User: The target is the glutaredoxin domain of Schizosaccharomyces pombe monothiol glutaredoxin-4.

Target sequence: NERLSTLTNAHNVMLFLKGTPSEPACGFSRKLVGLLREQNVQYGFFNILADDSVRQGLKVFSDWPTFPQLYIKGEFVGGLDIVSEMIENGELQEMLPN

Starting minibinder: SEEERRELFRLFEAMNDHVEEAESGDELARRMGISRERLEEVFRAEEAYVRRRLGPGGTSESLEKARRLLQ

A model of the two together, with the target as the first chain:
Amino acid sequence: NERLSTLTNAHNVMLFLKGTPSEPACGFSRKLVGLLREQNVQYGFFNILADDSVRQGLKVFSDWPTFPQLYIKGEFVGGLDIVSEMIENGELQEMLPN
Amino acid sequence: SEEERRELFRLFEAMNDHVEEAESGDELARRMGISRERLEEVFRAEEAYVRRRLGPGGTSESLEKARRLLQ
């Protein structure tokens, strides 16, 4: 839990995905990376395929079973579908740090 | 139980991983390493979970793709 808290707080916006932003390993991760690029969002990332204990732990930590997962200021915001909706509603920009 | 929850979350993630590549419900079950019957149980459990988490009408692209394959 301390490690997961450290990782989720490592950047103001933190993306946990399968693969990397330059080489996403699944379609859902690729779509979220694209949305963040479109919104010009700066973020840190972690490739959960590189560390299974982080992968499994984050599912419990967020109470959400799939990836990608987006965290803002250390709090779980959602995955692809929730973030897409927040962008449509204009809510994502309101949550971003300056 | 917590172990059952962890197993369901593993299966939810696995369904999410394979849904774009599978061409049928039977193929999706094979890719996941479970029976078709077990896949249908997992689908209903995820459907209920997503509604609880996201509220009425809650769904996801992954869940809708799986629904089409299981028809």

All structures and outcomes here are computed predictions, unconfirmed by experiment.

In the first step, does the binder with N16R and R53Y bind more tightly than the starting baseline?

Advisor: No, predicted binding is far weaker, so the baseline stays. The binder's Asn16 rests against target Phe28 and Thr66. Its Arg53 forms a salt bridge with target Asp63, hydrogen-bonds to the backbone of Ser62 and Asp63, and lies against Trp64. The variant has no reliable placement on the target, and the two mutations' effects cannot be separated.

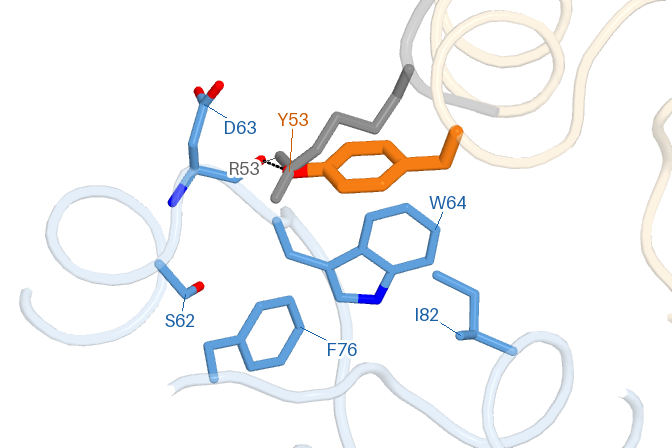
R53Y near target Ser62, Asp63 and Trp64, with the old side chain gray, the new one orange and target residues blue. The close-ups each come from a single predicted structure, whose polar contacts are dashed; the description keeps to bonds found in a majority of the models.

User: Is the binder worse than the baseline after F9H and E20N?

Advisor: No, it is predicted to bind about the same, and neither mutation is kept. Binder Phe9 touches target Lys59, Asp63, Trp64 and Pro65, while the smaller histidine retains only Pro65. Binder Asn20 meets target Phe28, where Glu20 only grazes Gly27 and Lys31, so a gain may offset a loss.

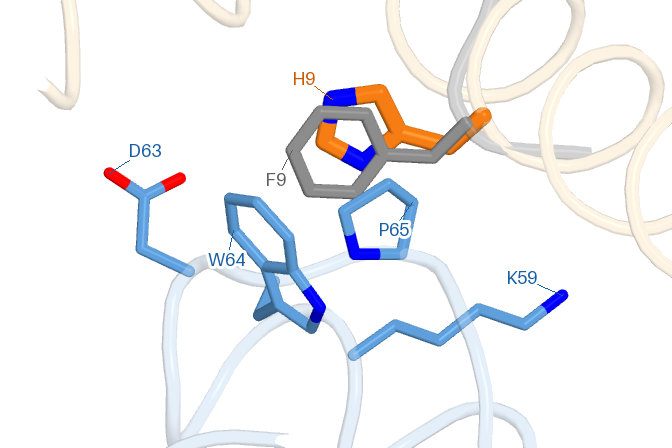
F9H beside target Lys59, Asp63, Trp64 and Pro65.

User: I need a binder at least as good as the baseline. Does Y49H with E61S clear that bar?

Advisor: Yes, it surpasses it in the prediction and becomes the baseline. Binder Glu61 pairs with target Lys31 but sits near the negative Asp81. Serine gives up that pair and adds a hydrogen bond to Asp81, plausibly turning repulsion into attraction. Binder His49 keeps the tyrosine's hydrogen bond to the target's Asp63 backbone, but loses the bond to its side chain and the contact with Trp64.

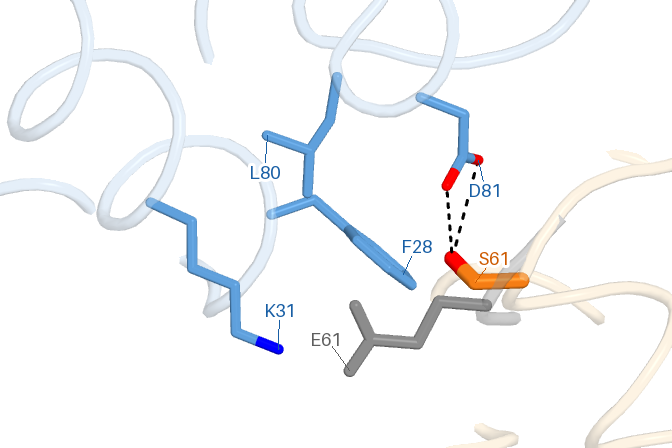
E61S beside target Phe28, Lys31 and Asp81.

User: Any binding penalty from R5Y and E13T?

Advisor: Yes, a large predicted penalty, so both are dropped. Binder Arg5 pairs with target Asp63, and binder Glu13 with target Lys18, Arg55 and Lys59. Removing both charges may be why no dependable complex emerges.

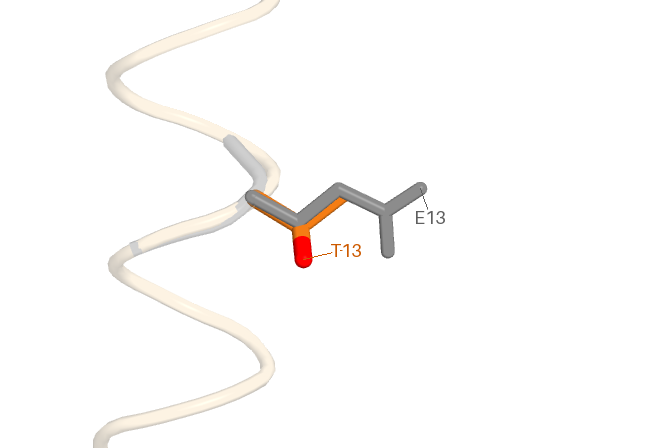
E13T, with the old binder laid onto the new pose and no target residue close enough to draw.

User: If E13D, N16S, V42T and E64R are made, does binding suffer?

Advisor: No, modelled binding improves slightly, and all four carry forward. The binder's shorter Asp13 keeps the salt bridges to target Lys18, Arg55 and Lys59. Its Ser16 trades asparagine's contact with target Phe28 for a hydrogen bond to Lys18, and its Glu20 now bonds to the target's Gly27 backbone. Binder position 64, previously unengaged, pairs with target Asp81, while position 42 makes no lasting contact either way. No single mutation can take the credit.

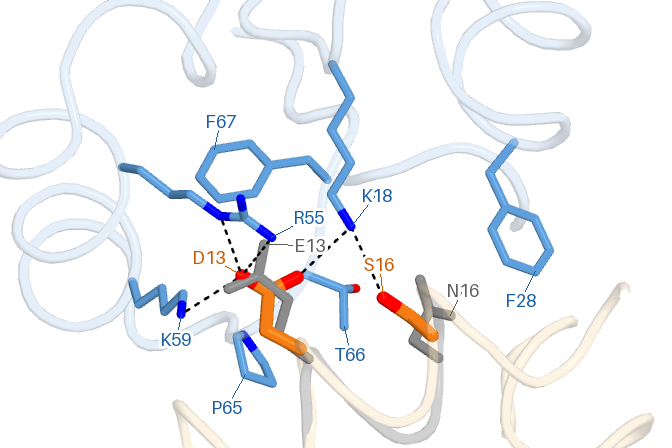
E13D and N16S among target Lys18, Phe28, Arg55, Lys59 and Thr66.

User: With D13E and R53N, does the binder become less sticky toward the target?

Advisor: Yes, slightly less sticky by prediction, so the baseline stands. Binder Asn53 only brushes target Asp63 and Trp64, losing arginine's salt bridge and backbone bonds. Binder Glu13 keeps its salt bridges, but the hydrogen bonds from binder Ser16 and Glu20 disappear. Either loss could matter.

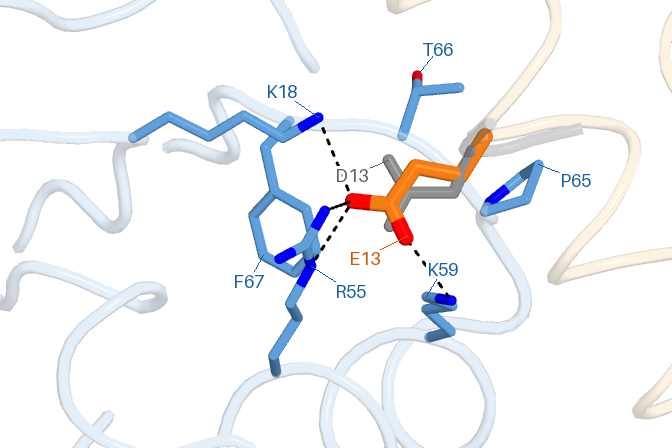
D13E facing target Lys18, Arg55, Lys59 and Phe67.

User: Does the F9W variant bind more tightly than the baseline?

Advisor: No, computed binding is far weaker, and the binder keeps Phe9. Tryptophan retains the contacts with target Lys59, Asp63 and Pro65, adding Trp64 and a backbone hydrogen bond to Lys59. These contacts do not explain the drop, though the larger ring may fit poorly.

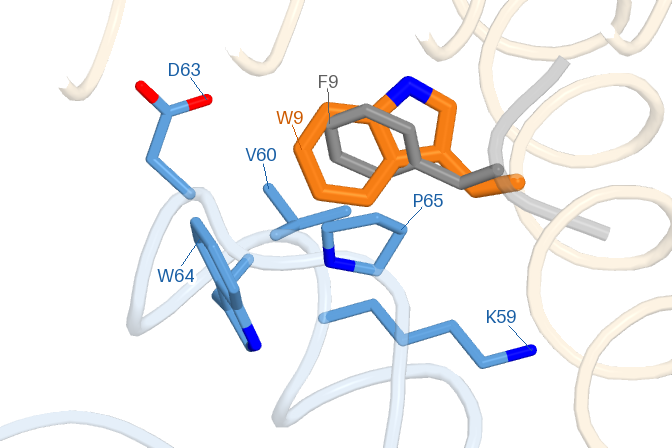
F9W against target Lys59, Asp63, Trp64 and Pro65.

User: Is the binder worse after E47K and S60T?

Advisor: No, it is predicted to bind better, and both join the baseline. In the binder's loop, Ser60 hardly reaches target Asp81, whereas threonine, with its extra methyl group, nestles against Trp64 and Asp81. That may help, although binder Arg64 loses its salt bridge. Binder position 47 makes no consistent contact, but its charge reversal could also contribute.

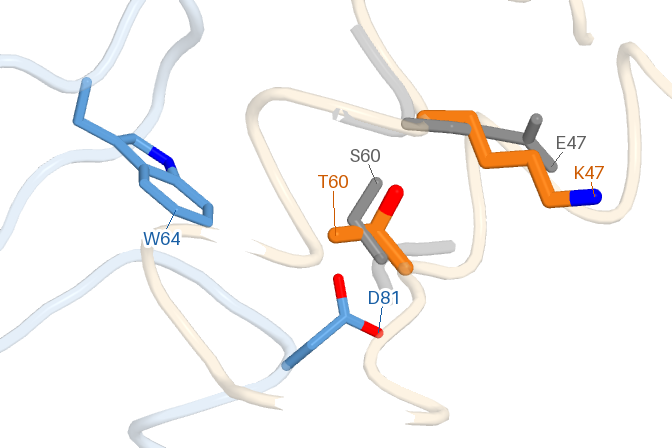
S60T and E47K, with target Trp64 and Asp81.

User: Does a variant with D13E, H49Y and S62A at least match the baseline?

Advisor: No, its predicted binding falls short, and it is set aside. Binder Tyr49 regains target Trp64 and the bond to Asp63's side chain, and binder Ala62 touches target Phe28 as serine does. Binder Glu13 keeps its salt bridges, but the hydrogen bonds from binder Ser16 and Glu20 vanish again, suggesting that the longer acid disturbs its neighbors.

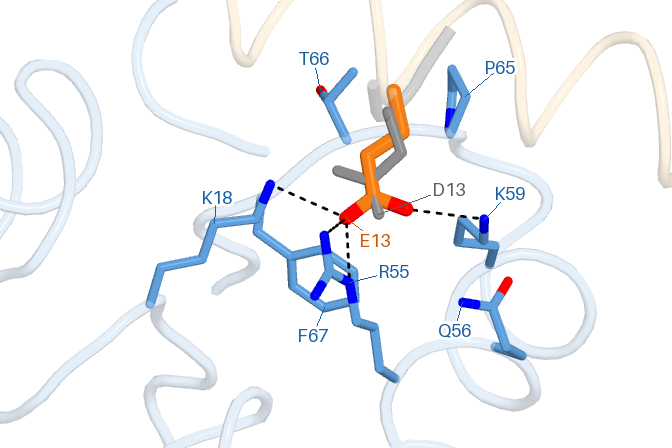
D13E near target Lys18, Arg55, Lys59 and Phe67.

User: Any penalty from F9R, V19I, R53I and T60K?

Advisor: Yes, a severe one in the prediction, so none is kept. In the baseline, binder Phe9, Arg53 and Thr60 together hold the target loop from Asp63 to Pro65, and binder Val19 touches target Phe28. Losing that grip on the loop is a plausible cause, but the variant's position is too uncertain to read new contacts.

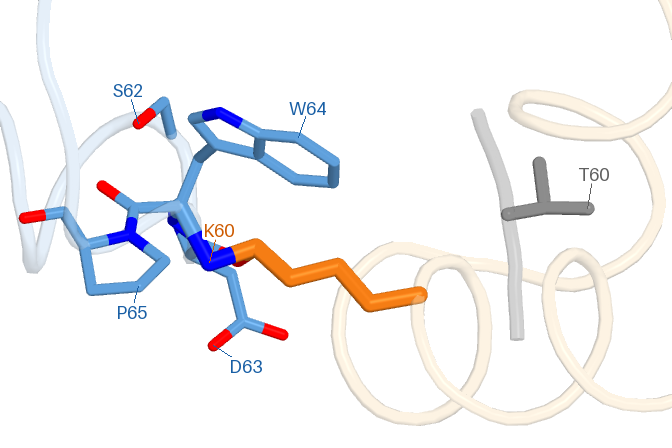
T60K, with the old binder laid onto the new pose, near target Ser62, Asp63, Trp64 and Pro65.

User: Does binding suffer if the binder gets S62E?

Advisor: No, it is expected to improve slightly, and this becomes the baseline. Binder Glu62 stays against target Phe28 and reaches Thr66 with a hydrogen bond, while binder Arg64 recovers its salt bridge to target Asp81. These gains seem to just outweigh placing another negative charge near Asp81.

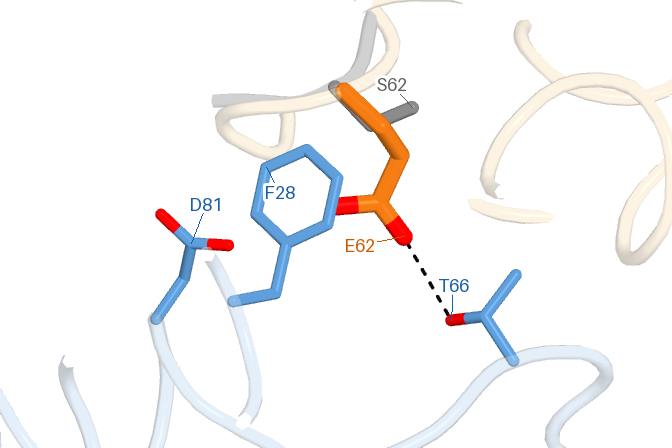
S62E beside target Phe28, Thr66 and Asp81.

User: Do R53Y and T60P make the binder less sticky?

Advisor: Yes, far less sticky as modelled, with no trustworthy bound arrangement, so both are discarded. Tyrosine cannot reproduce binder Arg53's salt bridge to target Asp63, and proline may reshape the binder loop where Thr60 meets target Trp64.

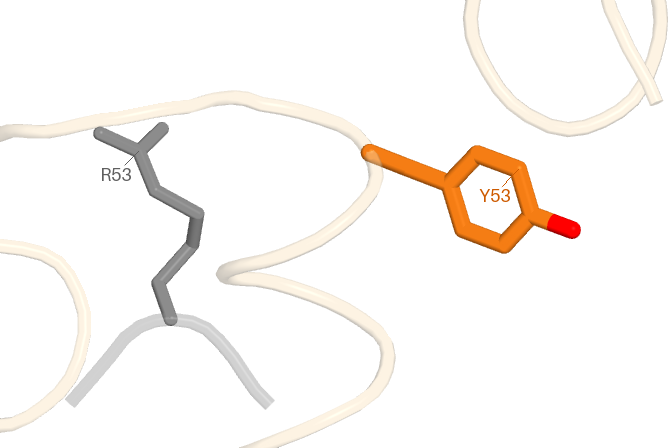
R53Y, with the old binder laid onto the new pose and no target residue near enough to show.

User: Does the variant with R5Y and S16W bind more tightly?

Advisor: No, predicted binding is much weaker, leaving the baseline unchanged. Binder Tyr5 offers target Asp63 a hydrogen bond in place of a salt bridge. Binder Trp16 loses serine's bond to target Lys18 and leans on Thr66, which loses its bond to binder Glu62. Lost charge, crowding or both could be responsible.

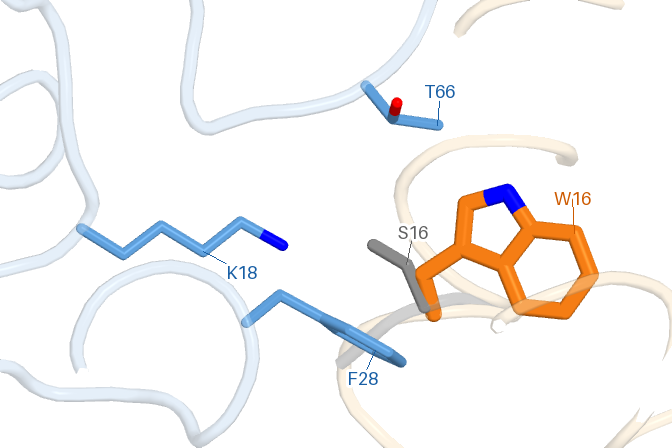
S16W among target Lys18, Phe28 and Thr66.

User: Is the binder worse after S16N, E46F, S61A and R64E?

Advisor: No, computed binding is about the same, and the baseline stays. Binder Asn16 adds contact with target Phe28 and Thr66, and binder Phe46 covers target Pro65 and Thr66. Meanwhile, binder positions 61 and 64 lose their side-chain hydrogen bond and salt bridge to target Asp81. The changes may cancel.

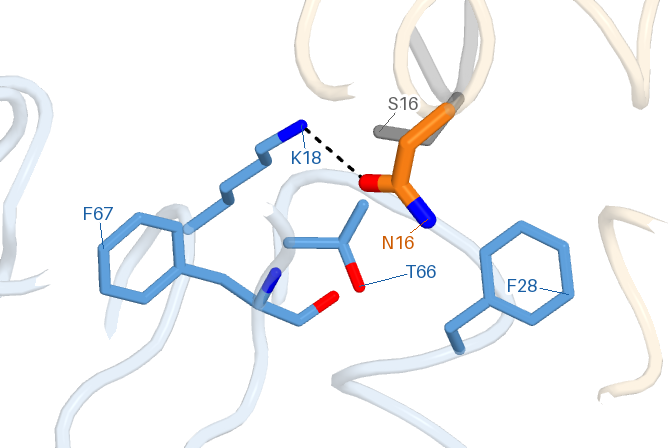
S16N near target Lys18, Phe28 and Thr66.

User: Is a variant with D13E, S61E and E62A at least as good as the baseline?

Advisor: No, it falls short in the prediction and is dropped. Binder Glu61 regains target Lys31 but brings its negative charge back beside Asp81, and binder Ala62 cannot keep the hydrogen bond to target Thr66. The binder's Glu13 again coincides with lost hydrogen bonds from its Ser16 and Glu20.

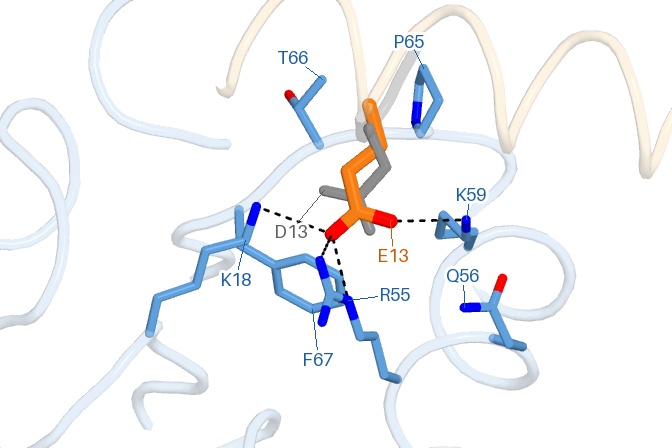
D13E beside target Lys18, Arg55, Lys59 and Phe67.

User: Any binding penalty from F12A, G58A and T59M?

Advisor: None; the prediction shows a large bonus, and all three carry forward. Binder Ala12 touches target Pro65 as phenylalanine does. In the binder's loop, position 58 remains unengaged and Met59 only just reaches target Asp81. The contacts do not account for so large a gain.

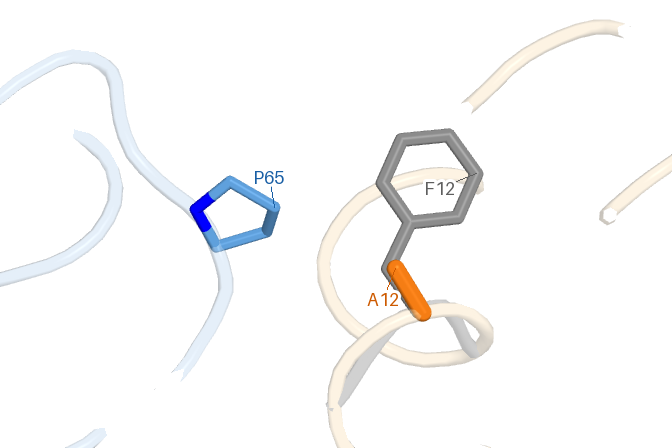
F12A next to target Pro65.

User: If L8N, H18N, E46F and R51Q are made, does binding suffer?

Advisor: No, predicted binding improves slightly, so all four are kept. Binder Glu46 only skims target Pro65 and Thr66, while phenylalanine lies against both, plausibly a better match for proline's nonpolar ring. The other mutated positions have no stable target contact, and binder Ser16 exchanges its bond to target Lys18 for contact with Thr66.

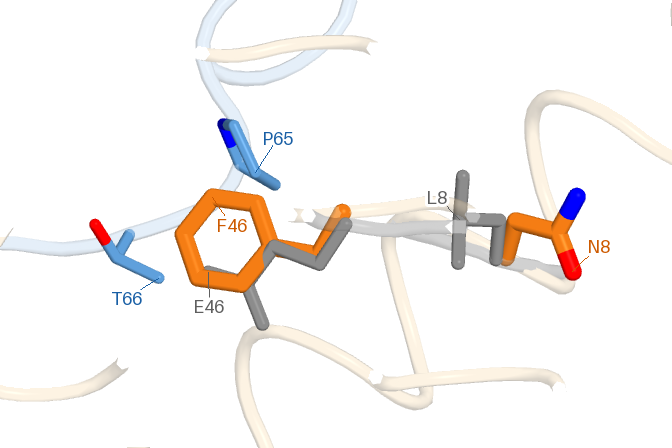
E46F and L8N, with target Pro65 and Thr66.

User: With A12N, does the binder become less sticky?

Advisor: No, it is modelled as about equally sticky, and the binder keeps Ala12. Both side chains touch target Pro65, so this position seems to tolerate a small polar residue. A new salt bridge from binder Arg52 to target Asp63 brings no evident benefit.

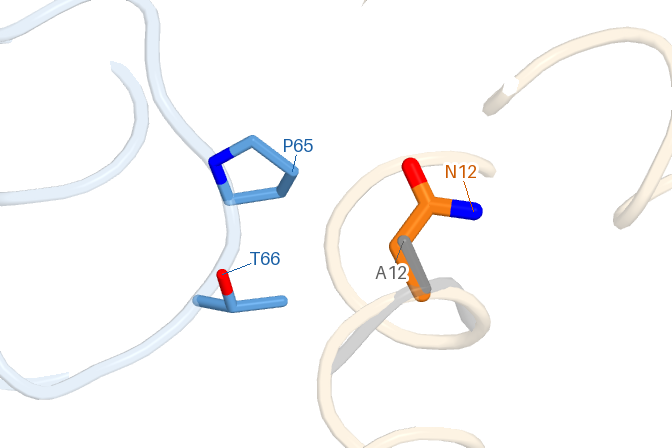
A12N beside target Pro65 and Thr66.

User: Which design is best overall, and what does this target want from a binder?

Advisor: The best is predicted to bind far better than the start. It carries L8N, F12A, E13D, N16S, H18N, V42T, E46F, E47K, Y49H, R51Q, G58A, T59M, S60T, E61S, S62E and E64R.

Final design: SEEERRENFRLADAMSDNVEEAESGDELARRMGISRERLEETFRAFKAHVQRRLGPGAMTSELRKARRLLQ

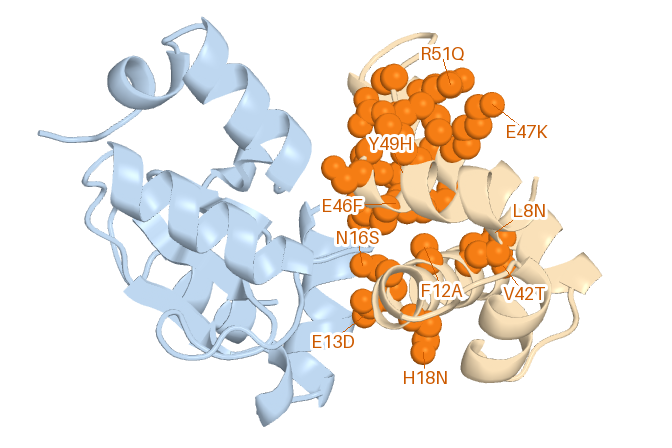
The final complex, with the target pale blue, the binder pale orange and side chains that differ from the start as orange spheres.

The predictions favor acids at binder positions 13 and 17, facing the target's cluster of Lys18, Arg55 and Lys59, with aspartate apparently preferable at 13. Around target Asp63 they favor binder Arg5 and Arg53 for charge pairing, with His49 and Arg53 bonding to the target backbone.

Along target Trp64, Pro65 and Thr66, they favor binder Phe9, Thr60, a small residue at 12 and perhaps Phe46. Near target Asp81, they favor the binder's hydrogen-bonding Ser61 and positive Arg64, while its Glu62 reaches target Phe28 and Thr66.

They disfavor tryptophan at binder position 9. Less certainly, because these mutations come only in groups, they also argue against bulky residues at 16, glutamate at 61, and removing the charges at 5, 13 or 53.